# Tuning a nanobody against Cgi121

The starting design is a 123-residue nanobody set against a mostly helical surface of Cgi121, an EKC/KEOPS complex subunit from Schizosaccharomyces pombe.

Target sequence: MILPLFPETQVHVFVYENVSNCAAIHEQLISQNPIYDYAFLDAATILYKKQVYSAIIRALEDRRDEQMKTKTIHSEVILSLSPKTEISSAFRQFSMTKKSKNIVVVKIDSKLTEEEEFERLDKLVEGNRVEFSDEELQKLIDFKVLKKNYKLDPSTLENPLASILSSIALRGYS

Starting nanobody: DVQLVESGGGLVQAGGSLRLSCAASGFTFSVYAMYWGRQAPGKGREWVSGISWRGGSTAYASSVKGRFTISRDNAKNTLYLQMNNLKPEDTALYYCAAGLFPYSTDEADYDYWGQGTQVTVSS

Computed backbone of the complex, before any changes:
Amino acid sequence: MILPLFPETQVHVFVYENVSNCAAIHEQLISQNPIYDYAFLDAATILYKKQVYSAIIRALEDRRDEQMKTKTIHSEVILSLSPKTEISSAFRQFSMTKKSKNIVVVKIDSKLTEEEEFERLDKLVEGNRVEFSDEELQKLIDFKVLKKNYKLDPSTLENPLASILSSIALRGYS
Amino acid sequence: DVQLVESGGGLVQAGGSLRLSCAASGFTFSVYAMYWGRQAPGKGREWVSGISWRGGSTAYASSVKGRFTISRDNAKNTLYLQMNNLKPEDTALYYCAAGLFPYSTDEADYDYWGQGTQVTVSS
Repeated sequence: MILPLFPETQVHVFVYENVSNCAAIHEQLISQNPIYDYAFLDAATILYKKQVYSAIIRALEDRRDEQMKTKTIHSEVILSLSPKTEISSAFRQFSMTKKSKNIVVVKIDSKLTEEEEFERLDKLVEGNRVEFSDEELQKLIDFKVLKKNYKLDPSTLENPLASILSSIALRGYS
Repeated sequence: DVQLVESGGGLVQAGGSLRLSCAASGFTFSVYAMYWGRQAPGKGREWVSGISWRGGSTAYASSVKGRFTISRDNAKNTLYLQMNNLKPEDTALYYCAAGLFPYSTDEADYDYWGQGTQVTVSS
């Protein structure tokens, strides 16, 4: 179900907790090492599987329609999580940093099975893989960060999914 | 109150065309993915087509691909289904549905349903 709209595009999503080498990964991303061609997200900013899949779907639609604002599909996923159009703000708010402890990792256009992609990724990430599920994501989220990133108030914070998905859908069109 | 109201059904000869509409109210239409489903007499519900919240992505069941076209007009809060080259097996109650997730064939992801409009295709 993850990509019925993009049946030729294979996507994998992984979650790691207690990652000890985010600084090393960050250096590899800066040097544009092709082995690290993933979207590395701070798990403190991700509450729902649907949040990640909505950003992926938006990024893929923008690529198809030649409307991408960033250089790679993985960087476009990071932008697509943001309610704002400003690229630097999106990266500051959602990307893994040197200080991140838990991460969500997205691979788009994979030529590998999930297990094969995991075997490659597991050589790069020093941490414990957990299931990509709302239950595990809820353990890793920082609600203060989530509230700030999506400007949630008390009424929307009780069920933030609708506000988050609406923000992803409306970016650049409100 | 959320409402989805279908219209445009009716009796049509095989090979003919119909255009269905689904008028939406009571929610922010532009942030919902929209769907058409159908239910033939004595049969289960069948997913027919879906469209993402901006209309940029569409998908179809194999039984209707090439014959049916889904579209939406977010300014008018209206979903459409253009049905061409209709066949007797297309006879069903057609209903629209809405969900916040940008696309899913899983009814668990849908929040709202219409009552449906009958389409009858005679041979």

Numbering is sequential along each chain, without an antibody scheme. In CDR1, V31 rests on target S166 and L170. In CDR2, S52 and S57 hydrogen-bond to target E61. CDR3 lays L100, F101, P102 and Y103 across the surface, while its D109 pairs with target K50.

All structures and binding changes here come from computation, not experiment. Each mutant is compared with the reference, the best design so far, and its mutations carry forward only if it replaces that reference.

## V31S/R54Y

Is V31S/R54Y predicted to be the better binder? No, it is predicted to be far worse. Binder V31 originally touches target S166 and L170, and binder R54 leans on target Y173. The mutant cannot be placed reliably, so there are no new contacts to explain the drop.

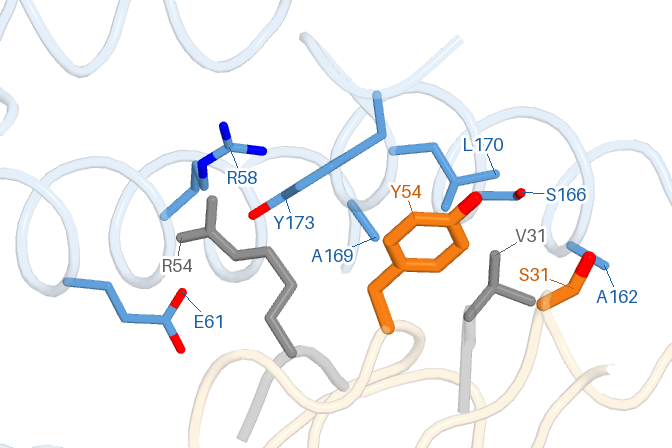
V31S and R54Y near target R58, S166, L170 and Y173, with old side chains gray, new ones orange and target residues blue. Only one of the repeated predictions is pictured each time, with dashes for its possible hydrogen bonds; the text counts only contacts that most of the models share.

## S30D/V31S

Does S30D/V31S disrupt the modelled association? No, it is essentially unaffected. Binder position 30 still grazes target L170, and serine keeps valine's partners, target S166 and L170. This suggests that R54Y drives the previous loss, though it is never tried alone.

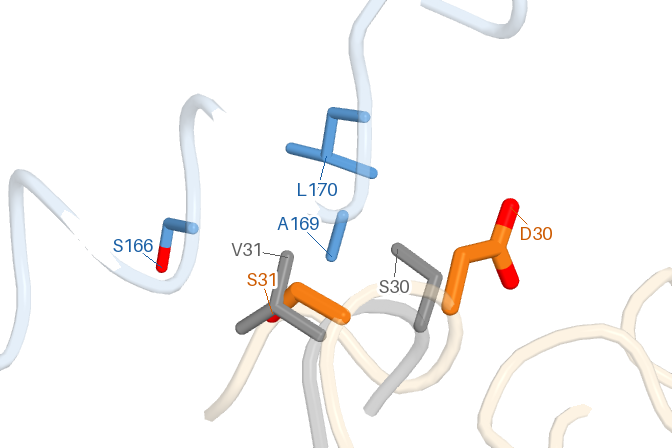
S30D and V31S beside target S166, A169 and L170.

## V31A/A59L/L100I

Does V31A/A59L/L100I lose predicted affinity? No, it gains, and becomes the reference. Binder A31 retains target S166 and L170. Position 59 exchanges a faint touch on target L5 for packing against P4, and position 100 shifts from target A162 to L165. A better nonpolar fit is plausible, but this mutant cannot apportion the credit.

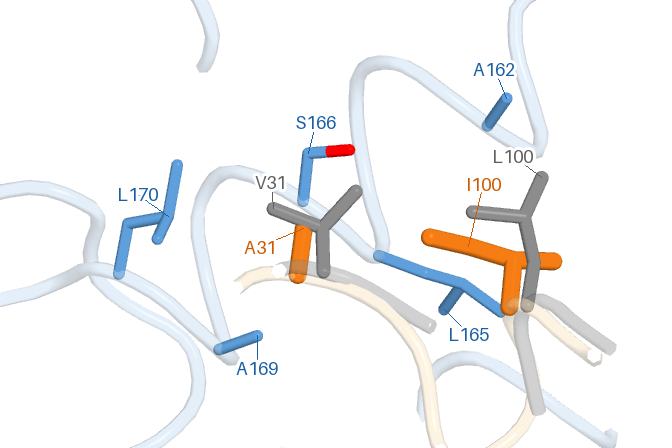
V31A and L100I with target A162, L165, S166 and L170.

## A31S/L59V/I100L

Is A31S/L59V/I100L expected to bind better? No, far worse. Binder S31 keeps target L170 but loses S166, V59 meets target L5 instead of P4, and L100 touches target A162 as well as L165. Binder P102 also leaves target S54. Several small shifts may together loosen the fit.

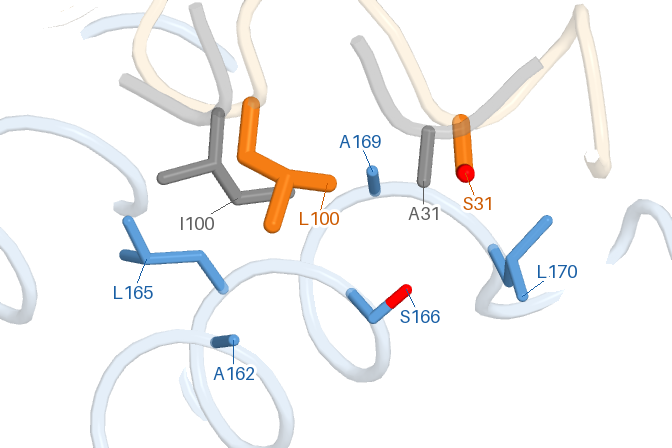
A31S and I100L with target A162, L165, S166 and L170.

## A31V

Is A31V predicted to disrupt association? Yes, the mutant fares worse. Valine adds target A169 to alanine's contacts with S166 and L170. Binder W53, T105 and D109 also gain contacts, but binder S57 loses a hydrogen bond to target E61. The bulkier, branched side chain may nudge the nanobody out of position.

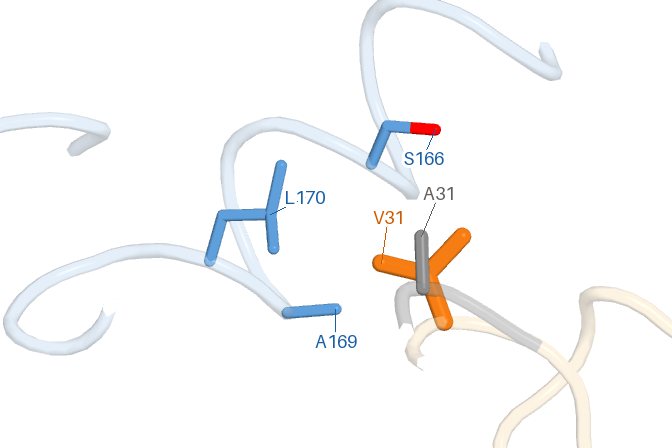
A31V against target S166, A169 and L170.

## G56R/Y103F

Does G56R/Y103F lose affinity? No, it shows a large predicted gain and becomes the reference. Binder G56 offers only a backbone hydrogen bond to target R64. Arginine keeps it, forms salt bridges with target D62 and D65, and hydrogen-bonds to Q67 and the E61 backbone. That acidic patch apparently outweighs repulsion from target R64.

Binder F103 retains target L5 and adds P4, while binder T28, W53 and T105 also gain contacts. Arginine looks like the main contributor, although neither mutation is isolated.

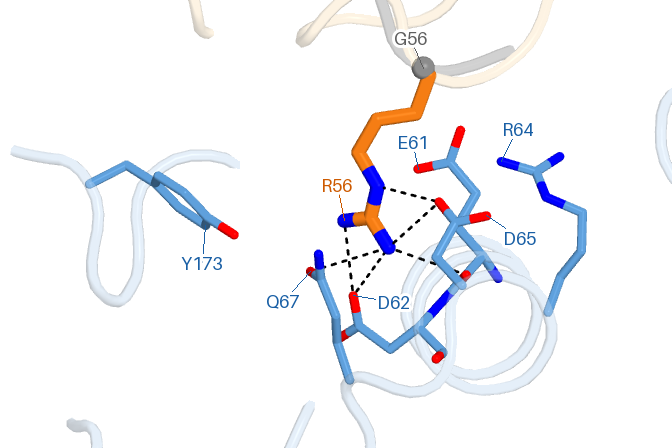
G56R among target E61, D62, R64, D65 and Q67.

## S52T/R56S/I100L

Is S52T/R56S/I100L predicted to bind more tightly? No, more weakly. Binder S56 hydrogen-bonds to target E61 and R64 but gives up arginine's links to D62, D65 and Q67. Binder T52 keeps the bond to target E61, and L100 trades target S166 for A162. The lost salt bridges are a likely cost, though leucine may share the blame.

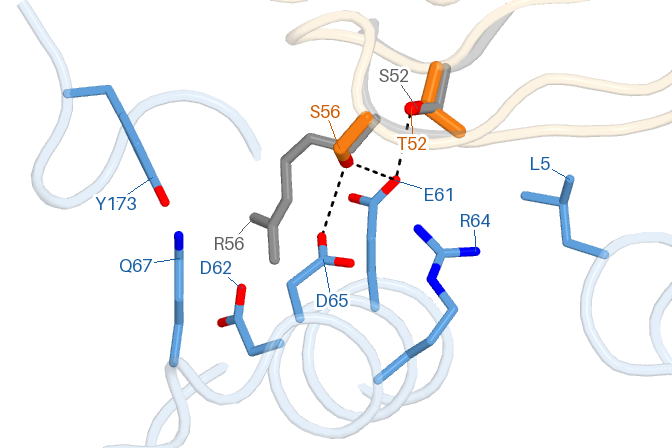
S52T and R56S with target E61, D62, R64 and D65.

## S104T

Does S104T disturb the computed association? No, it stays about the same. Binder S104 has no lasting contact, and threonine only brushes target P4, consistent with a peripheral position. Elsewhere, binder L59 and F101 gain packing while W53 loses its hydrogen bond to target E61.

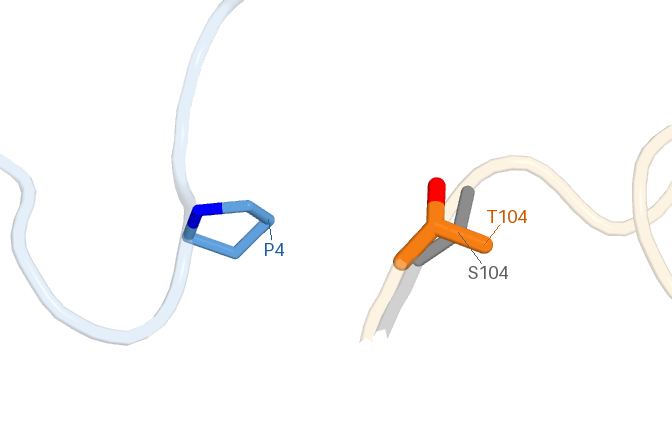
S104T beside target P4.

## W53D

Does W53D cost affinity? No, predicted affinity is roughly preserved. Binder W53 lies against target R58, I168 and A169 and hydrogen-bonds to E61. Aspartate instead forms a salt bridge with target R58, close to the like-charged E61, and neighboring contacts rearrange. The new charge pair may offset the lost aromatic packing.

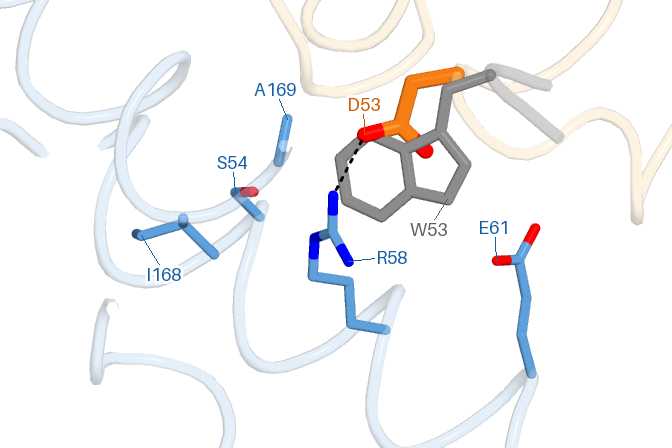
W53D with target R58, E61, I168 and A169.

## S30N/E107F

Is S30N/E107F the better binder in the predictions? No, it is comparable. Binder N30 skims target Y173 as well as L170, and position 107 has no steady partner before or after. Binder R54 gains salt bridges to target E61 and D62, but losses elsewhere, including binder T28's contact with target L170, may cancel them.

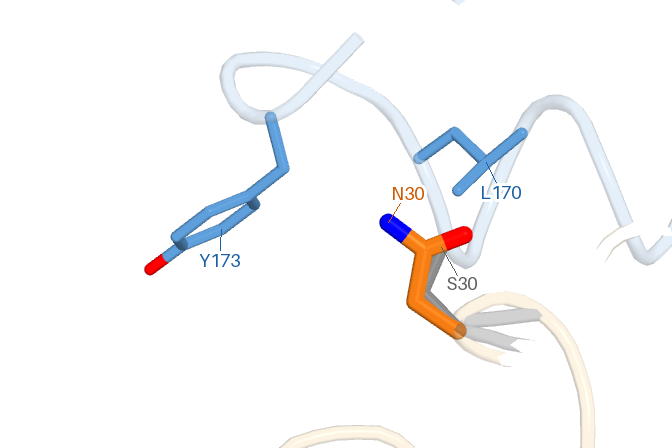
S30N near target L170 and Y173.

## S30K/S52T/I100L

Does S30K/S52T/I100L disrupt the modelled association? Yes, slightly. Binder K30 settles more fully on target L170, T52 keeps the bond to target E61, and L100 again exchanges target S166 for A162. Binder R54 leaves target A169 and Y173 for E61 and D62. Every mutant restoring leucine at 100 fares worse, hinting that isoleucine's branching suits this helix, though other mutations always accompany the change.

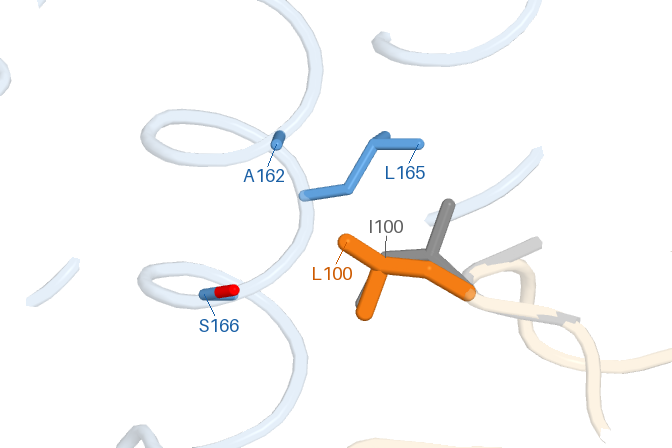
I100L against target A162, L165 and S166.

## S52T/S104T/E107F

Does S52T/S104T/E107F lose computed affinity? No, it gains slightly and becomes the reference. Binder T52 hydrogen-bonds to target E61 as serine does, and positions 104 and 107 remain without stable contacts. Binder T28, W53 and T105 even lose interactions, so the contacts do not explain the gain.

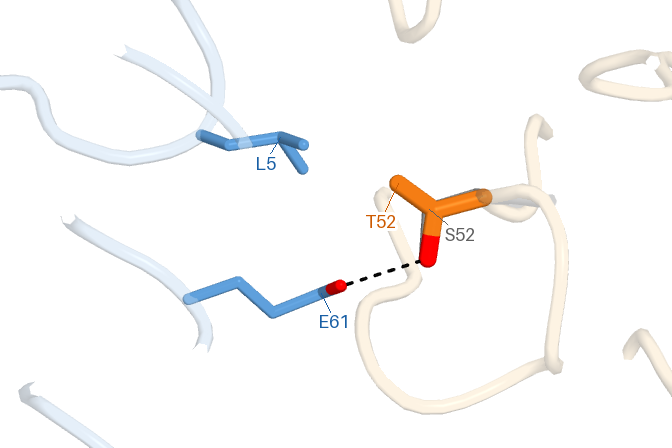
S52T with target L5 and E61.

## S57T/T104S/A108S

Is S57T/T104S/A108S predicted to improve binding? No, it is slightly worse. Binder T57 keeps hydrogen bonds to target E61 and R64 and adds packing on E61, but loses serine's backbone hydrogen bond to that residue. Binder positions 104 and 108 have no steady contact either way, so threonine's extra methyl group may be unsettling CDR2.

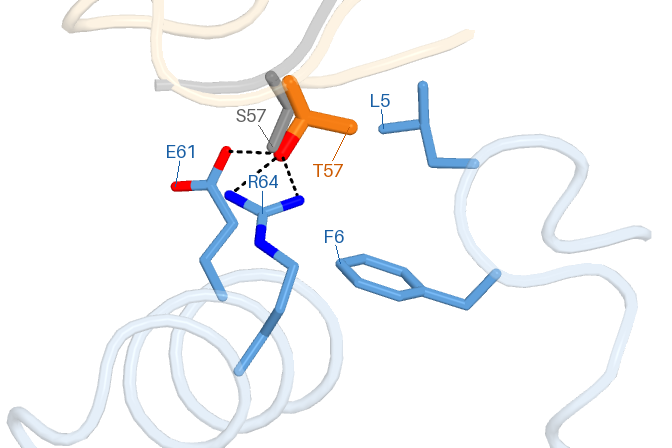
S57T among target L5, F6, E61 and R64.

## T58F

Is T58F expected to disrupt association? No, it is essentially unchanged, and the reference stays. Both threonine and phenylalanine at binder position 58 merely graze target L5, so the ring seems to find little to grip.

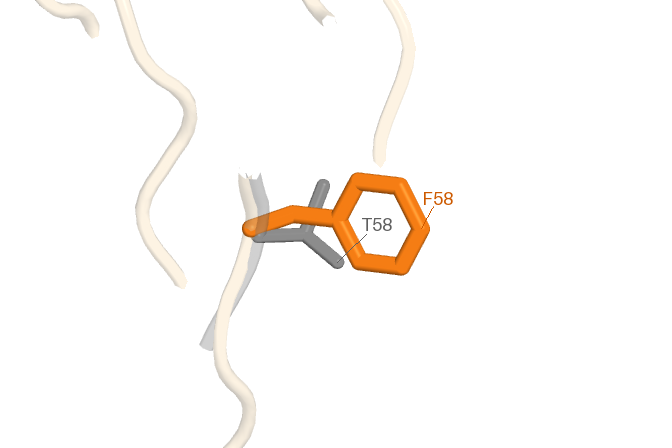
T58F, with no target residue close enough to be drawn.

## What does Cgi121 want from a binder?

The best design carries V31A/S52T/G56R/A59L/L100I/Y103F/S104T/E107F. It is predicted to bind far better than the start, and its interface is modelled with confidence.

Final nanobody: DVQLVESGGGLVQAGGSLRLSCAASGFTFSAYAMYWGRQAPGKGREWVSGITWRGRSTLYASSVKGRFTISRDNAKNTLYLQMNNLKPEDTALYYCAAGIFPFTTDFADYDYWGQGTQVTVSS

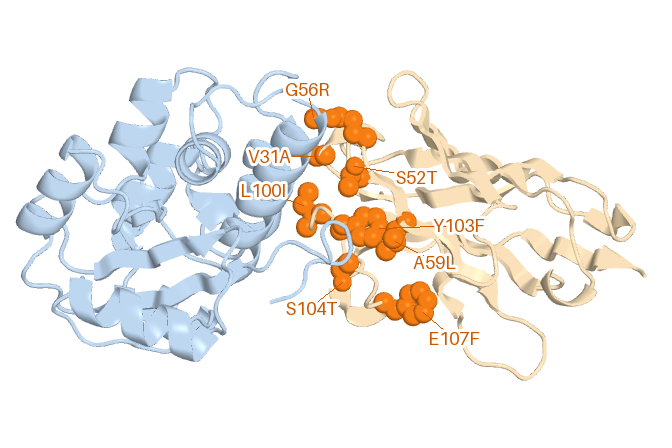
The final complex, with the target pale blue, the binder pale orange and side chains that differ from the start as orange spheres.

In CDR2, the predictions favor a long, positive side chain at binder position 56, where arginine reaches target E61, D62, D65 and Q67. Small hydroxyl residues support it by bonding to target E61: serine or threonine at binder 52, and preferably serine at 57.

Against the target helix spanning A162 to L170, they favor close nonpolar packing, with alanine over valine at binder 31 and probably isoleucine over leucine at 100. Binder L59 and F103 cover target P4 and L5. Binder F101 and P102 rest on the helix around target I57, and binder D109 pairs with target K50, though these three binder positions are never varied.

Binder positions 30, 58, 104 and 107 appear tolerant, and 53 accepts tryptophan or aspartate. The predictions argue against enlarging binder A31 and, less directly, against removing binder R56 or replacing binder R54 with tyrosine.